The starting design is a 68-residue minibinder with three helices, modelled against an AAA+ ATPase domain-containing protein from Paenibacillaceae.

Target: MSRNLYIISGPPGVGKSTTSKLLVQTLDKSAYISGDAVSHFPVKGRGKPWLDKDTNDLTWKNISSLVKNLLDYKYDVVLDYVAFPEDIDGLMTELADYHVRIIYVVLMVDRQTIIRRDRLRAEEYQMKERSIILLDEFENHPDLRVDNKLCTNHFTEAQLPEIVSGIINNEKYRVK

Starting design: QSPEEEAEALLRRLRRLLQAYDENDDDGDDDGDESNEQLIEQIFAVAAALRELARNGDPSAFYFWLRQ

Co-folded model of the target and the binder:
Amino acid sequence: MSRNLYIISGPPGVGKSTTSKLLVQTLDKSAYISGDAVSHFPVKGRGKPWLDKDTNDLTWKNISSLVKNLLDYKYDVVLDYVAFPEDIDGLMTELADYHVRIIYVVLMVDRQTIIRRDRLRAEEYQMKERSIILLDEFENHPDLRVDNKLCTNHFTEAQLPEIVSGIINNEKYRVK
Amino acid sequence: QSPEEEAEALLRRLRRLLQAYDENDDDGDDDGDESNEQLIEQIFAVAAALRELARNGDPSAFYFWLRQ
Repeated sequence: MSRNLYIISGPPGVGKSTTSKLLVQTLDKSAYISGDAVSHFPVKGRGKPWLDKDTNDLTWKNISSLVKNLLDYKYDVVLDYVAFPEDIDGLMTELADYHVRIIYVVLMVDRQTIIRRDRLRAEEYQMKERSIILLDEFENHPDLRVDNKLCTNHFTEAQLPEIVSGIINNEKYRVK
Repeated sequence: QSPEEEAEALLRRLRRLLQAYDENDDDGDDDGDESNEQLIEQIFAVAAALRELARNGDPSAFYFWLRQ
């Protein structure tokens, strides 16, 4: 029986963690990977911002190894991480010998919503800036198909189970 | 000017625009709607400039930083 890998992507602040956690709880045998947590396994020796390609590469190597181990033990896997189409291509290459269904969903909100979320404090501007830059990248990424985007502007937390059911069942999100 | 210095300058400008947006939004004035729309356009013009800078340089390191 093939297992599933769900990749829940999108800018910070659009509900990746909340969606991923309900998704993993909905599946009968499942594991959760926070890509952010994996990216922080190195503590010292990290490079400067925008120059730390090595930590990025290591993060994806570790994610790939964790996914392989979990699939080998017959878990469905939910990866919660900001992932672009090129990252998915790399992961599919690593998983070429696996019989796995791969679902890629990028959570999106509109520009007004990403700017208006919560009143900003000085220490919180950096997160808002990153969310805005990442939203622009996902909006304008030439390799990101519309079918993989999921707009959450109009969804309340009460609608989250329906969103999760769609991620599980709708084949438009499937990339492998 | 290095791509890193250009990125830092664009991020400083983005911060100033977000602060200006907060000042407009705080007074709750309906007359600010066109000013807010212009600020949103300028905010995403800066985001687009950062995207183009990353695509012309080494985007993997830049987007890794954004994930942090």

The binder's first helix runs along target Y125 and E129, with its near end at W50. The second covers target I115 and the helical stretch from I132 to N140, and the third reaches from target W50 across to N56 and F84. Every structure and every effect on binding here is computed, and none is measured. Each mutant is built on the baseline, the best design so far.

## Mutant 1: D58E/F64L

Binder D58, in a loop, grazes target K53, while F64 in helix 3 rests against S39, D52, T55 and N56. Set against the baseline, the mutant is indistinguishable in predicted binding, and is not kept. E58 has no lasting contact, and L64 shifts to target D52 and K53. Leucine may be bulky enough to stand in for the ring.

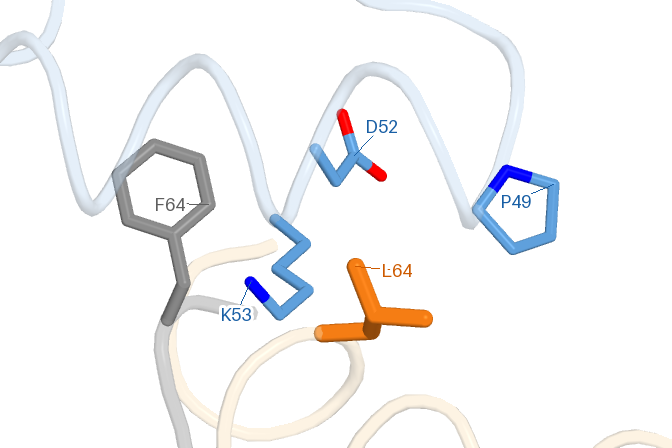
F64L near target P49, D52 and K53, with the old binder laid onto the new pose: old side chain gray, new one orange, target residues blue. These views use one predicted model apiece and draw its polar contacts as dashes; the text counts only contacts that most of the models share.

## Mutant 2: L18W/R67K

L18 in helix 1 touches target Y125, K128, E129 and I132. Binder R67 in helix 3 lies against Y81, V82 and F84, hydrogen-bonds to N56 and the V82 backbone, and forms a salt bridge with D87. Predicted affinity worsens. W18 trades target Y125 and E129 for a hydrogen bond to the I115 backbone, and K67 loses N56 and D87. Lysine probably cannot bridge as many partners as arginine's forked tip, though either mutation could be responsible.

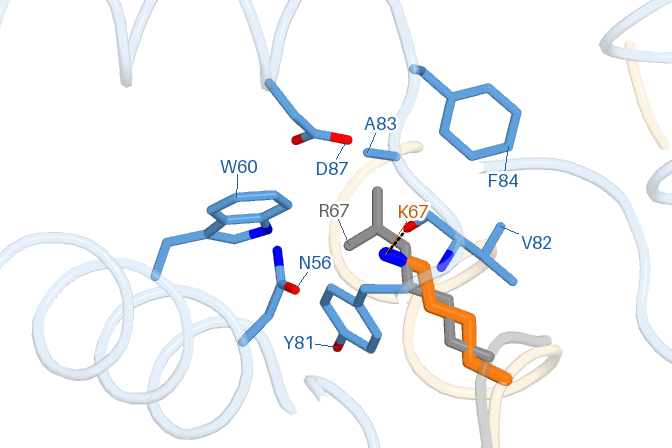
R67K among target N56, Y81, V82, F84 and D87.

## Mutant 3: Y21Q/F64H

Y21 in helix 1 leans on target I115 and R116, and binder F64 covers the patch around T55. The computed call is no difference, so the baseline stays. Q21 only brushes its neighbors, while H64 holds on to target T55 and N56. Histidine's flat ring plausibly suits this polar surface about as well as phenylalanine's.

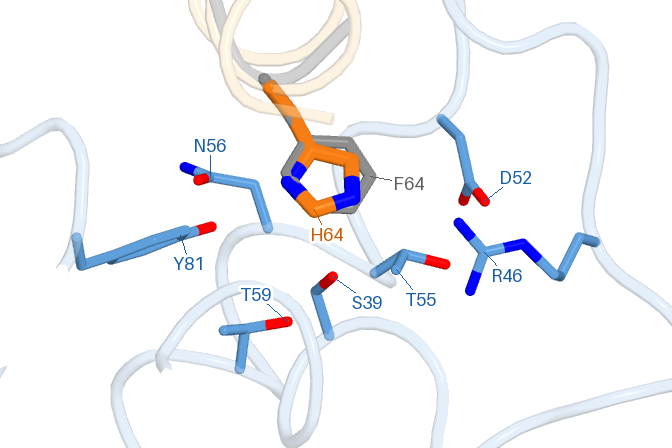
F64H beside target S39, D52, T55 and N56.

## Mutant 4: I43M

I43 in helix 2 contacts target I115 and I132. Predicted affinity after I43M stands above the baseline's, and this becomes the new baseline. M43 touches only I115, while binder L14 takes over from L18 against target I132. Flexible, unbranched methionine may let this hydrophobic cluster settle more comfortably, although the contacts alone don't explain the gain.

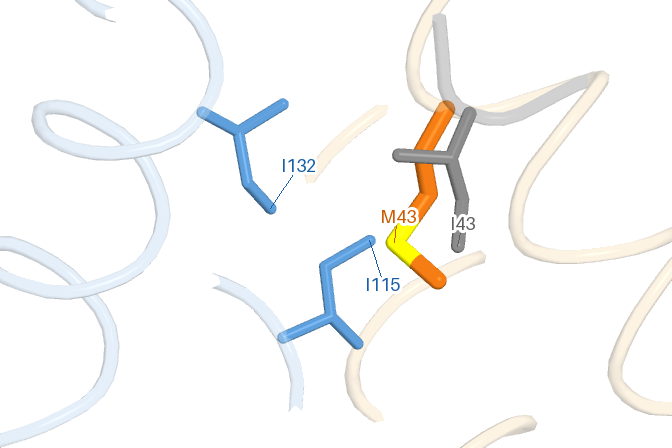
I43M next to target I115 and I132.

## Mutant 5: E8Q

In the new baseline, E8 in helix 1 rests on target W50. With E8Q, the modelled complex seems just as tightly bound, and the mutation is left behind. Q8 makes no persistent contact, suggesting that neither the charge nor the touch on W50 contributes much.

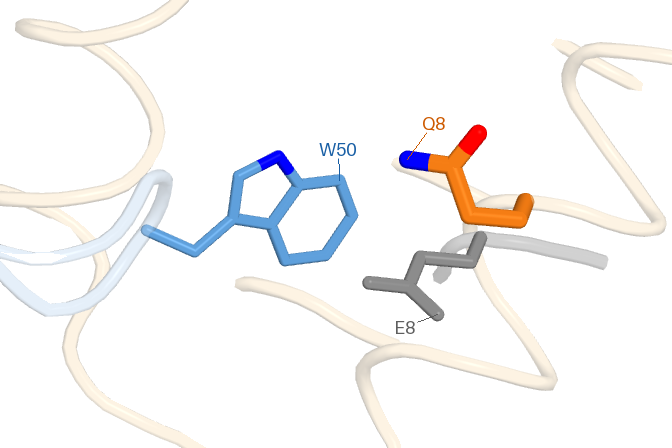
E8Q near target W50.

## Mutant 6: A7M/D58N

A7 in helix 1 now has no stable target contact, and binder D58 skims target K53. This mutant's predicted binding is superior, so both mutations join I43M in the baseline. M7 still has no steady partner, and N58 only grazes target W50 and K53. These contacts offer no clear explanation, and neither mutation can take the credit alone.

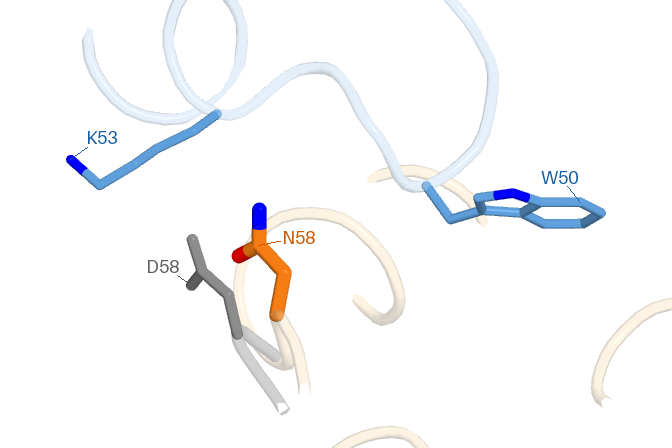
D58N near target W50 and K53.

## Mutant 7: D22E

D22 in helix 1 sits against target R119 and hydrogen-bonds to Y125. Computed affinity drops. E22 lies against target L120 and Y125, without the hydrogen bond or the R119 contact. The charge is unchanged, so the extra carbon probably makes for a poorer fit.

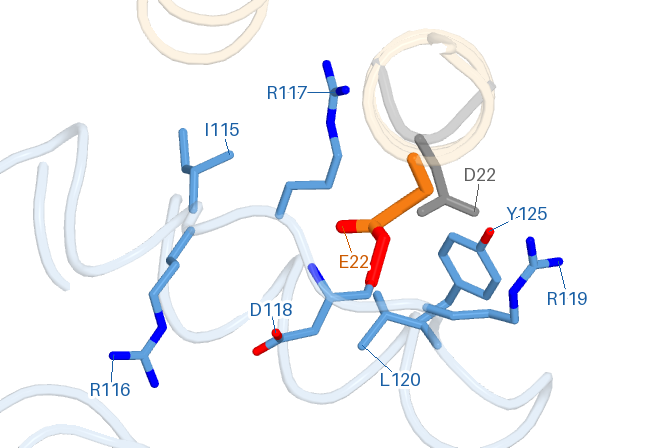
D22E beside target R119, L120 and Y125.

## Mutant 8: F64S

Binder F64 now covers target S39, T55 and N56. For F64S, the prediction comes out worse. S64 reaches only N56. Since leucine and histidine were tolerated here, albeit alongside other mutations, the position seems to need bulk more than phenylalanine specifically.

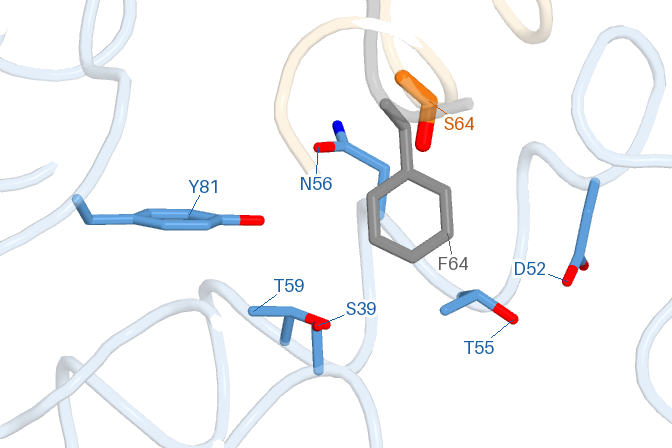
F64S facing target S39, T55 and N56.

## Mutant 9: R15G

R15 in helix 1 contacts target Y125 and forms a salt bridge with E129. Predicted affinity after R15G is level with the baseline, which stays. G15 hardly reaches E129, and binder L18, Q19 and D22 lose their links to target Y125. New contacts may compensate, including binder L18 with target E129 and binder I40 with target R111. Because the D22 hydrogen bond goes here at no apparent cost, its loss may not fully explain D22E.

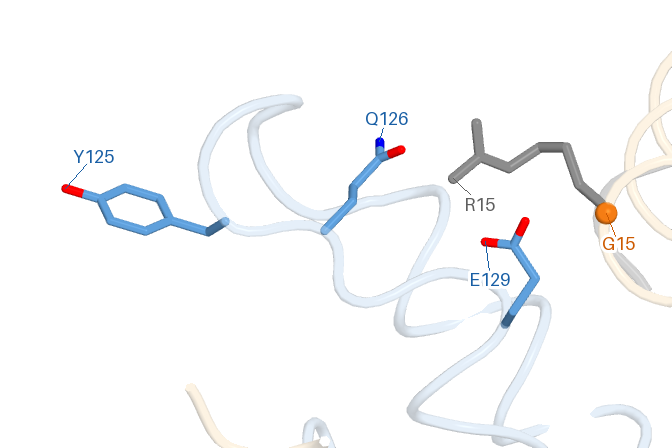
R15G opposite target Y125 and E129.

## Mutant 10: F44H

F44 in helix 2 nestles among target R111, I115, I132, L135 and D136. With F44H, the modelled complex seems more loosely bound. H44 gains a hydrogen bond to the R111 backbone but lets go of I132, L135 and D136. A smaller, polar ring is likely a poor match for this largely hydrophobic pocket, unlike the polar patch facing binder position 64.

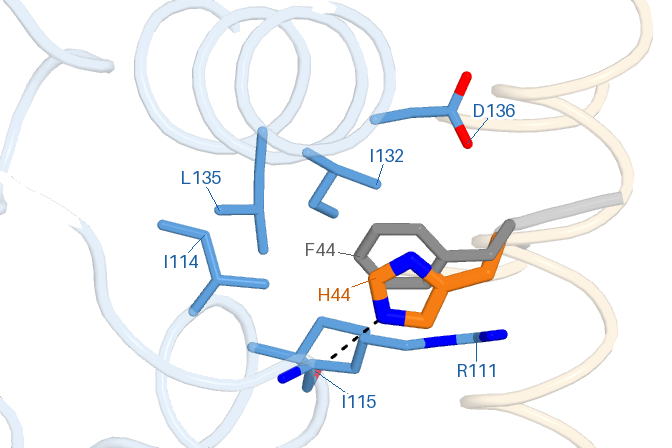
F44H among target R111, I115, I132, L135 and D136.

## Mutant 11: E4D

E4, near the start of helix 1, lies against target W50. Compared with the baseline, E4D is predicted to bind less well. D4 still touches W50, so the contacts don't account for the drop. Aspartate's shorter reach or weaker preference for helices might play a part.

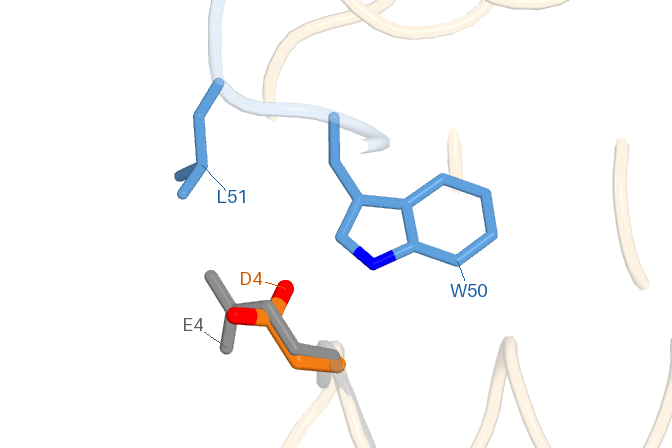
E4D beside target W50 and L51.

## Mutant 12: D26Y

D26, in the loop after helix 1, forms a salt bridge with target R119. Expected affinity falls. Y26 finds no steady partner, and giving up a charge pair with nothing in return is the likely cost.

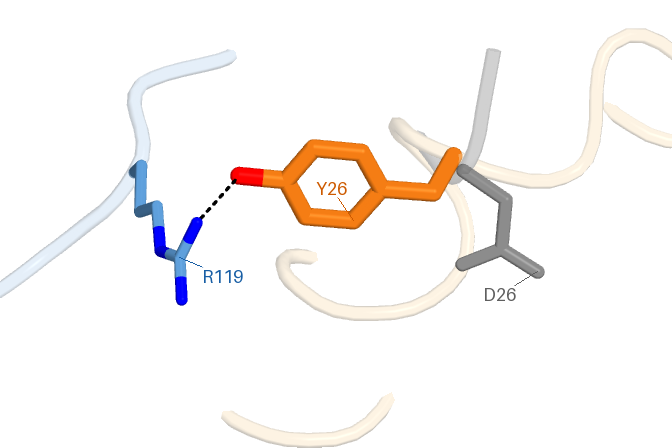
D26Y near target R119.

## Mutant 13: A47P

A47 sits within helix 2, against target D136. The computed verdict is far worse. P47 touches target I133 as well as D136, but binder R15, L18 and Q19 all lose target Y125. Proline cannot donate a backbone hydrogen bond, so it probably distorts the helix and unsettles the wider interface.

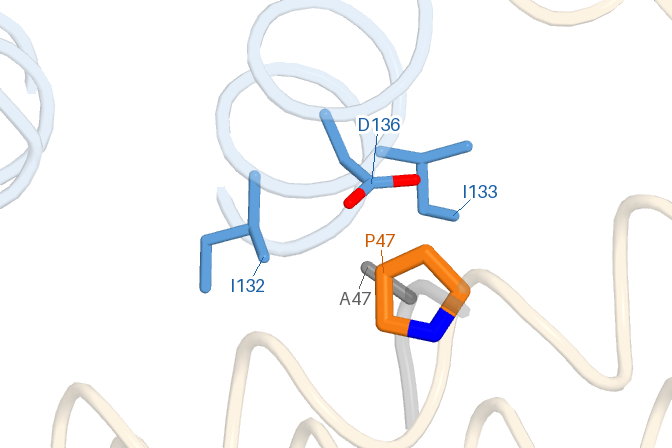
A47P against target I132, I133 and D136.

## Mutant 14: A48R

A48 in helix 2 only just meets target D136. Predicted affinity after A48R stands far below the baseline's. R48 makes no salt bridge with D136 and still merely grazes it. Elsewhere, binder D26 loses its salt bridge to target R119, and binder R55 its hydrogen bond to the N140 backbone. The long side chain may nudge the binder out of position, or be repelled by nearby target R111.

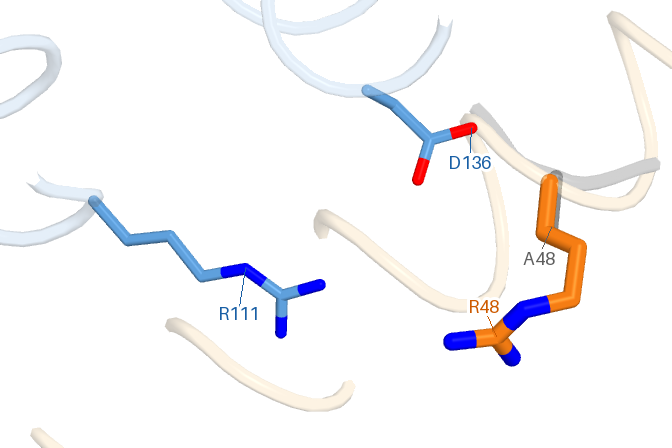
A48R near target R111 and D136.

## Mutant 15: R51Y

R51 in helix 2 forms a salt bridge with target D136 and touches E137 and N140. With R51Y, the modelled complex seems much more loosely bound. Y51 retains only E137. Binder R55 also loses its bonds to target E137 and N140, and binder D26 its salt bridge to R119. This acidic stretch appears to need a positive partner, a role tyrosine cannot fill.

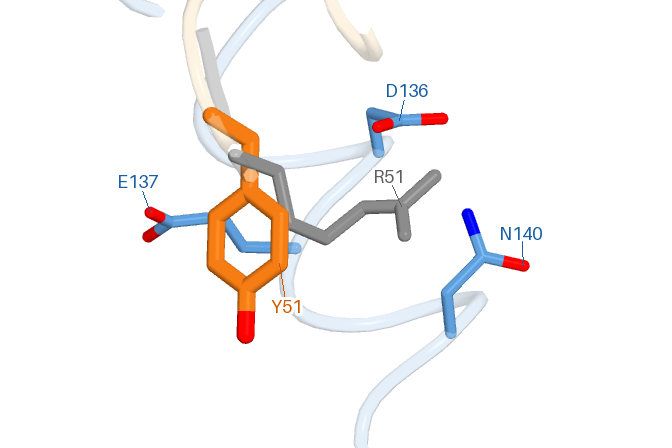
R51Y facing target D136, E137 and N140.

## Mutant 16: Y21H/M43K

Binder Y21 and M43 both rest on target I115, and Y21 also meets R117. Against the baseline, predicted binding is far inferior. H21 moves to target R119, K43 scarcely touches I115 or I132, and binder L14 loses target I132. A charge in the hydrophobic cluster is the likelier culprit, since glutamine was tolerated at position 21 in an earlier pair, but neither mutation is tested alone.

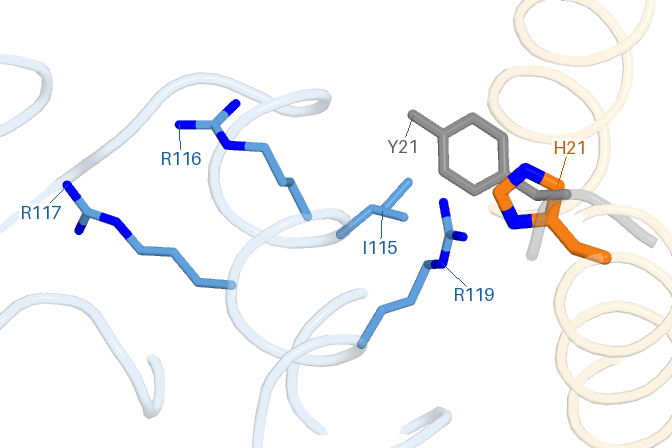
Y21H near target I115, R117 and R119.

## Mutant 17: E23I

E23 in helix 1 has no lasting contact with the target. Predicted affinity is maintained, and the baseline stays. I23 makes no steady contact either, which probably explains why swapping an acid for a hydrophobic side chain matters so little.

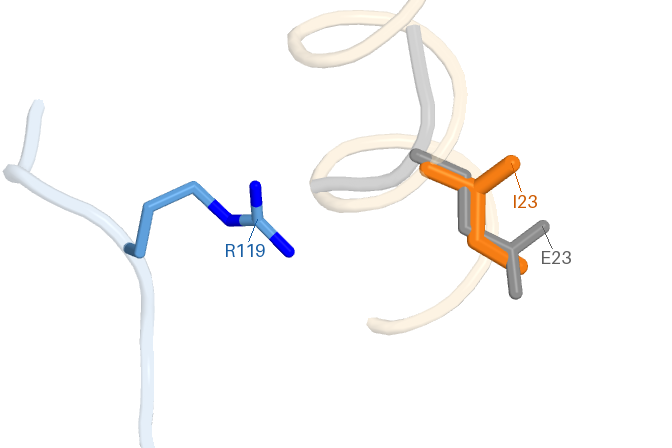
E23I with target R119 nearby.

## Mutant 18: D30E/P59K

Neither D30 in the long loop nor P59 at the start of helix 3 steadily touches the target. The computed call is no difference, and the pair is not kept. E30 remains unengaged, while K59 forms salt bridges with target E86 and E137. Charge pairs may repay little beyond the cost of shedding water, or losing the proline may offset them.

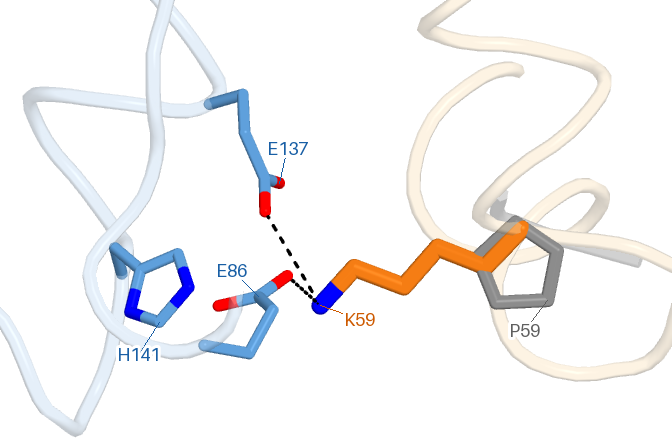
P59K near target E86, E137 and H141.

## What this target wants

The best design is mutant 6, which carries A7M/I43M/D58N. It has a confidently modelled interface and is predicted to bind better than the starting design.

Final design: QSPEEEMEALLRRLRRLLQAYDENDDDGDDDGDESNEQLIEQMFAVAAALRELARNGNPSAFYFWLRQ

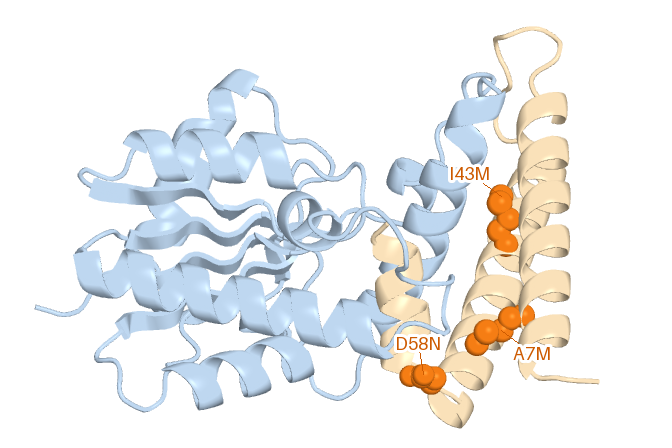
The whole final complex, with the target pale blue, the binder pale orange and the side chains that differ from the start as orange spheres.

The predictions favor an intact helix 2 with hydrophobic side chains facing target I115 and I132: methionine at binder position 43 and phenylalanine at 44. They favor keeping alanine at 47 and 48, and arginine at 51 to pair with target D136. Binder R55 extends that charge pairing to target E137, though it is never mutated.

Around this core, the predictions favor the binder's original acids: E4 by target W50, and D22 and D26 by target R119. In helix 3, position 64 seems to need some bulk over target T55 and N56, and R67 looks worth keeping for target D87, on evidence from a double mutant. M7 and N58 are favored as a pair, while binder positions 8, 15, 23, 30 and 59 tolerate the changes tried.

The largest predicted losses come from disturbing helix 2, so avoid proline at 47, arginine at 48, removing the charge at 51 and, probably, adding one at 43. A new salt bridge or hydrogen bond does not by itself raise predicted affinity, and even shortening or lengthening an acid by one carbon can lower it.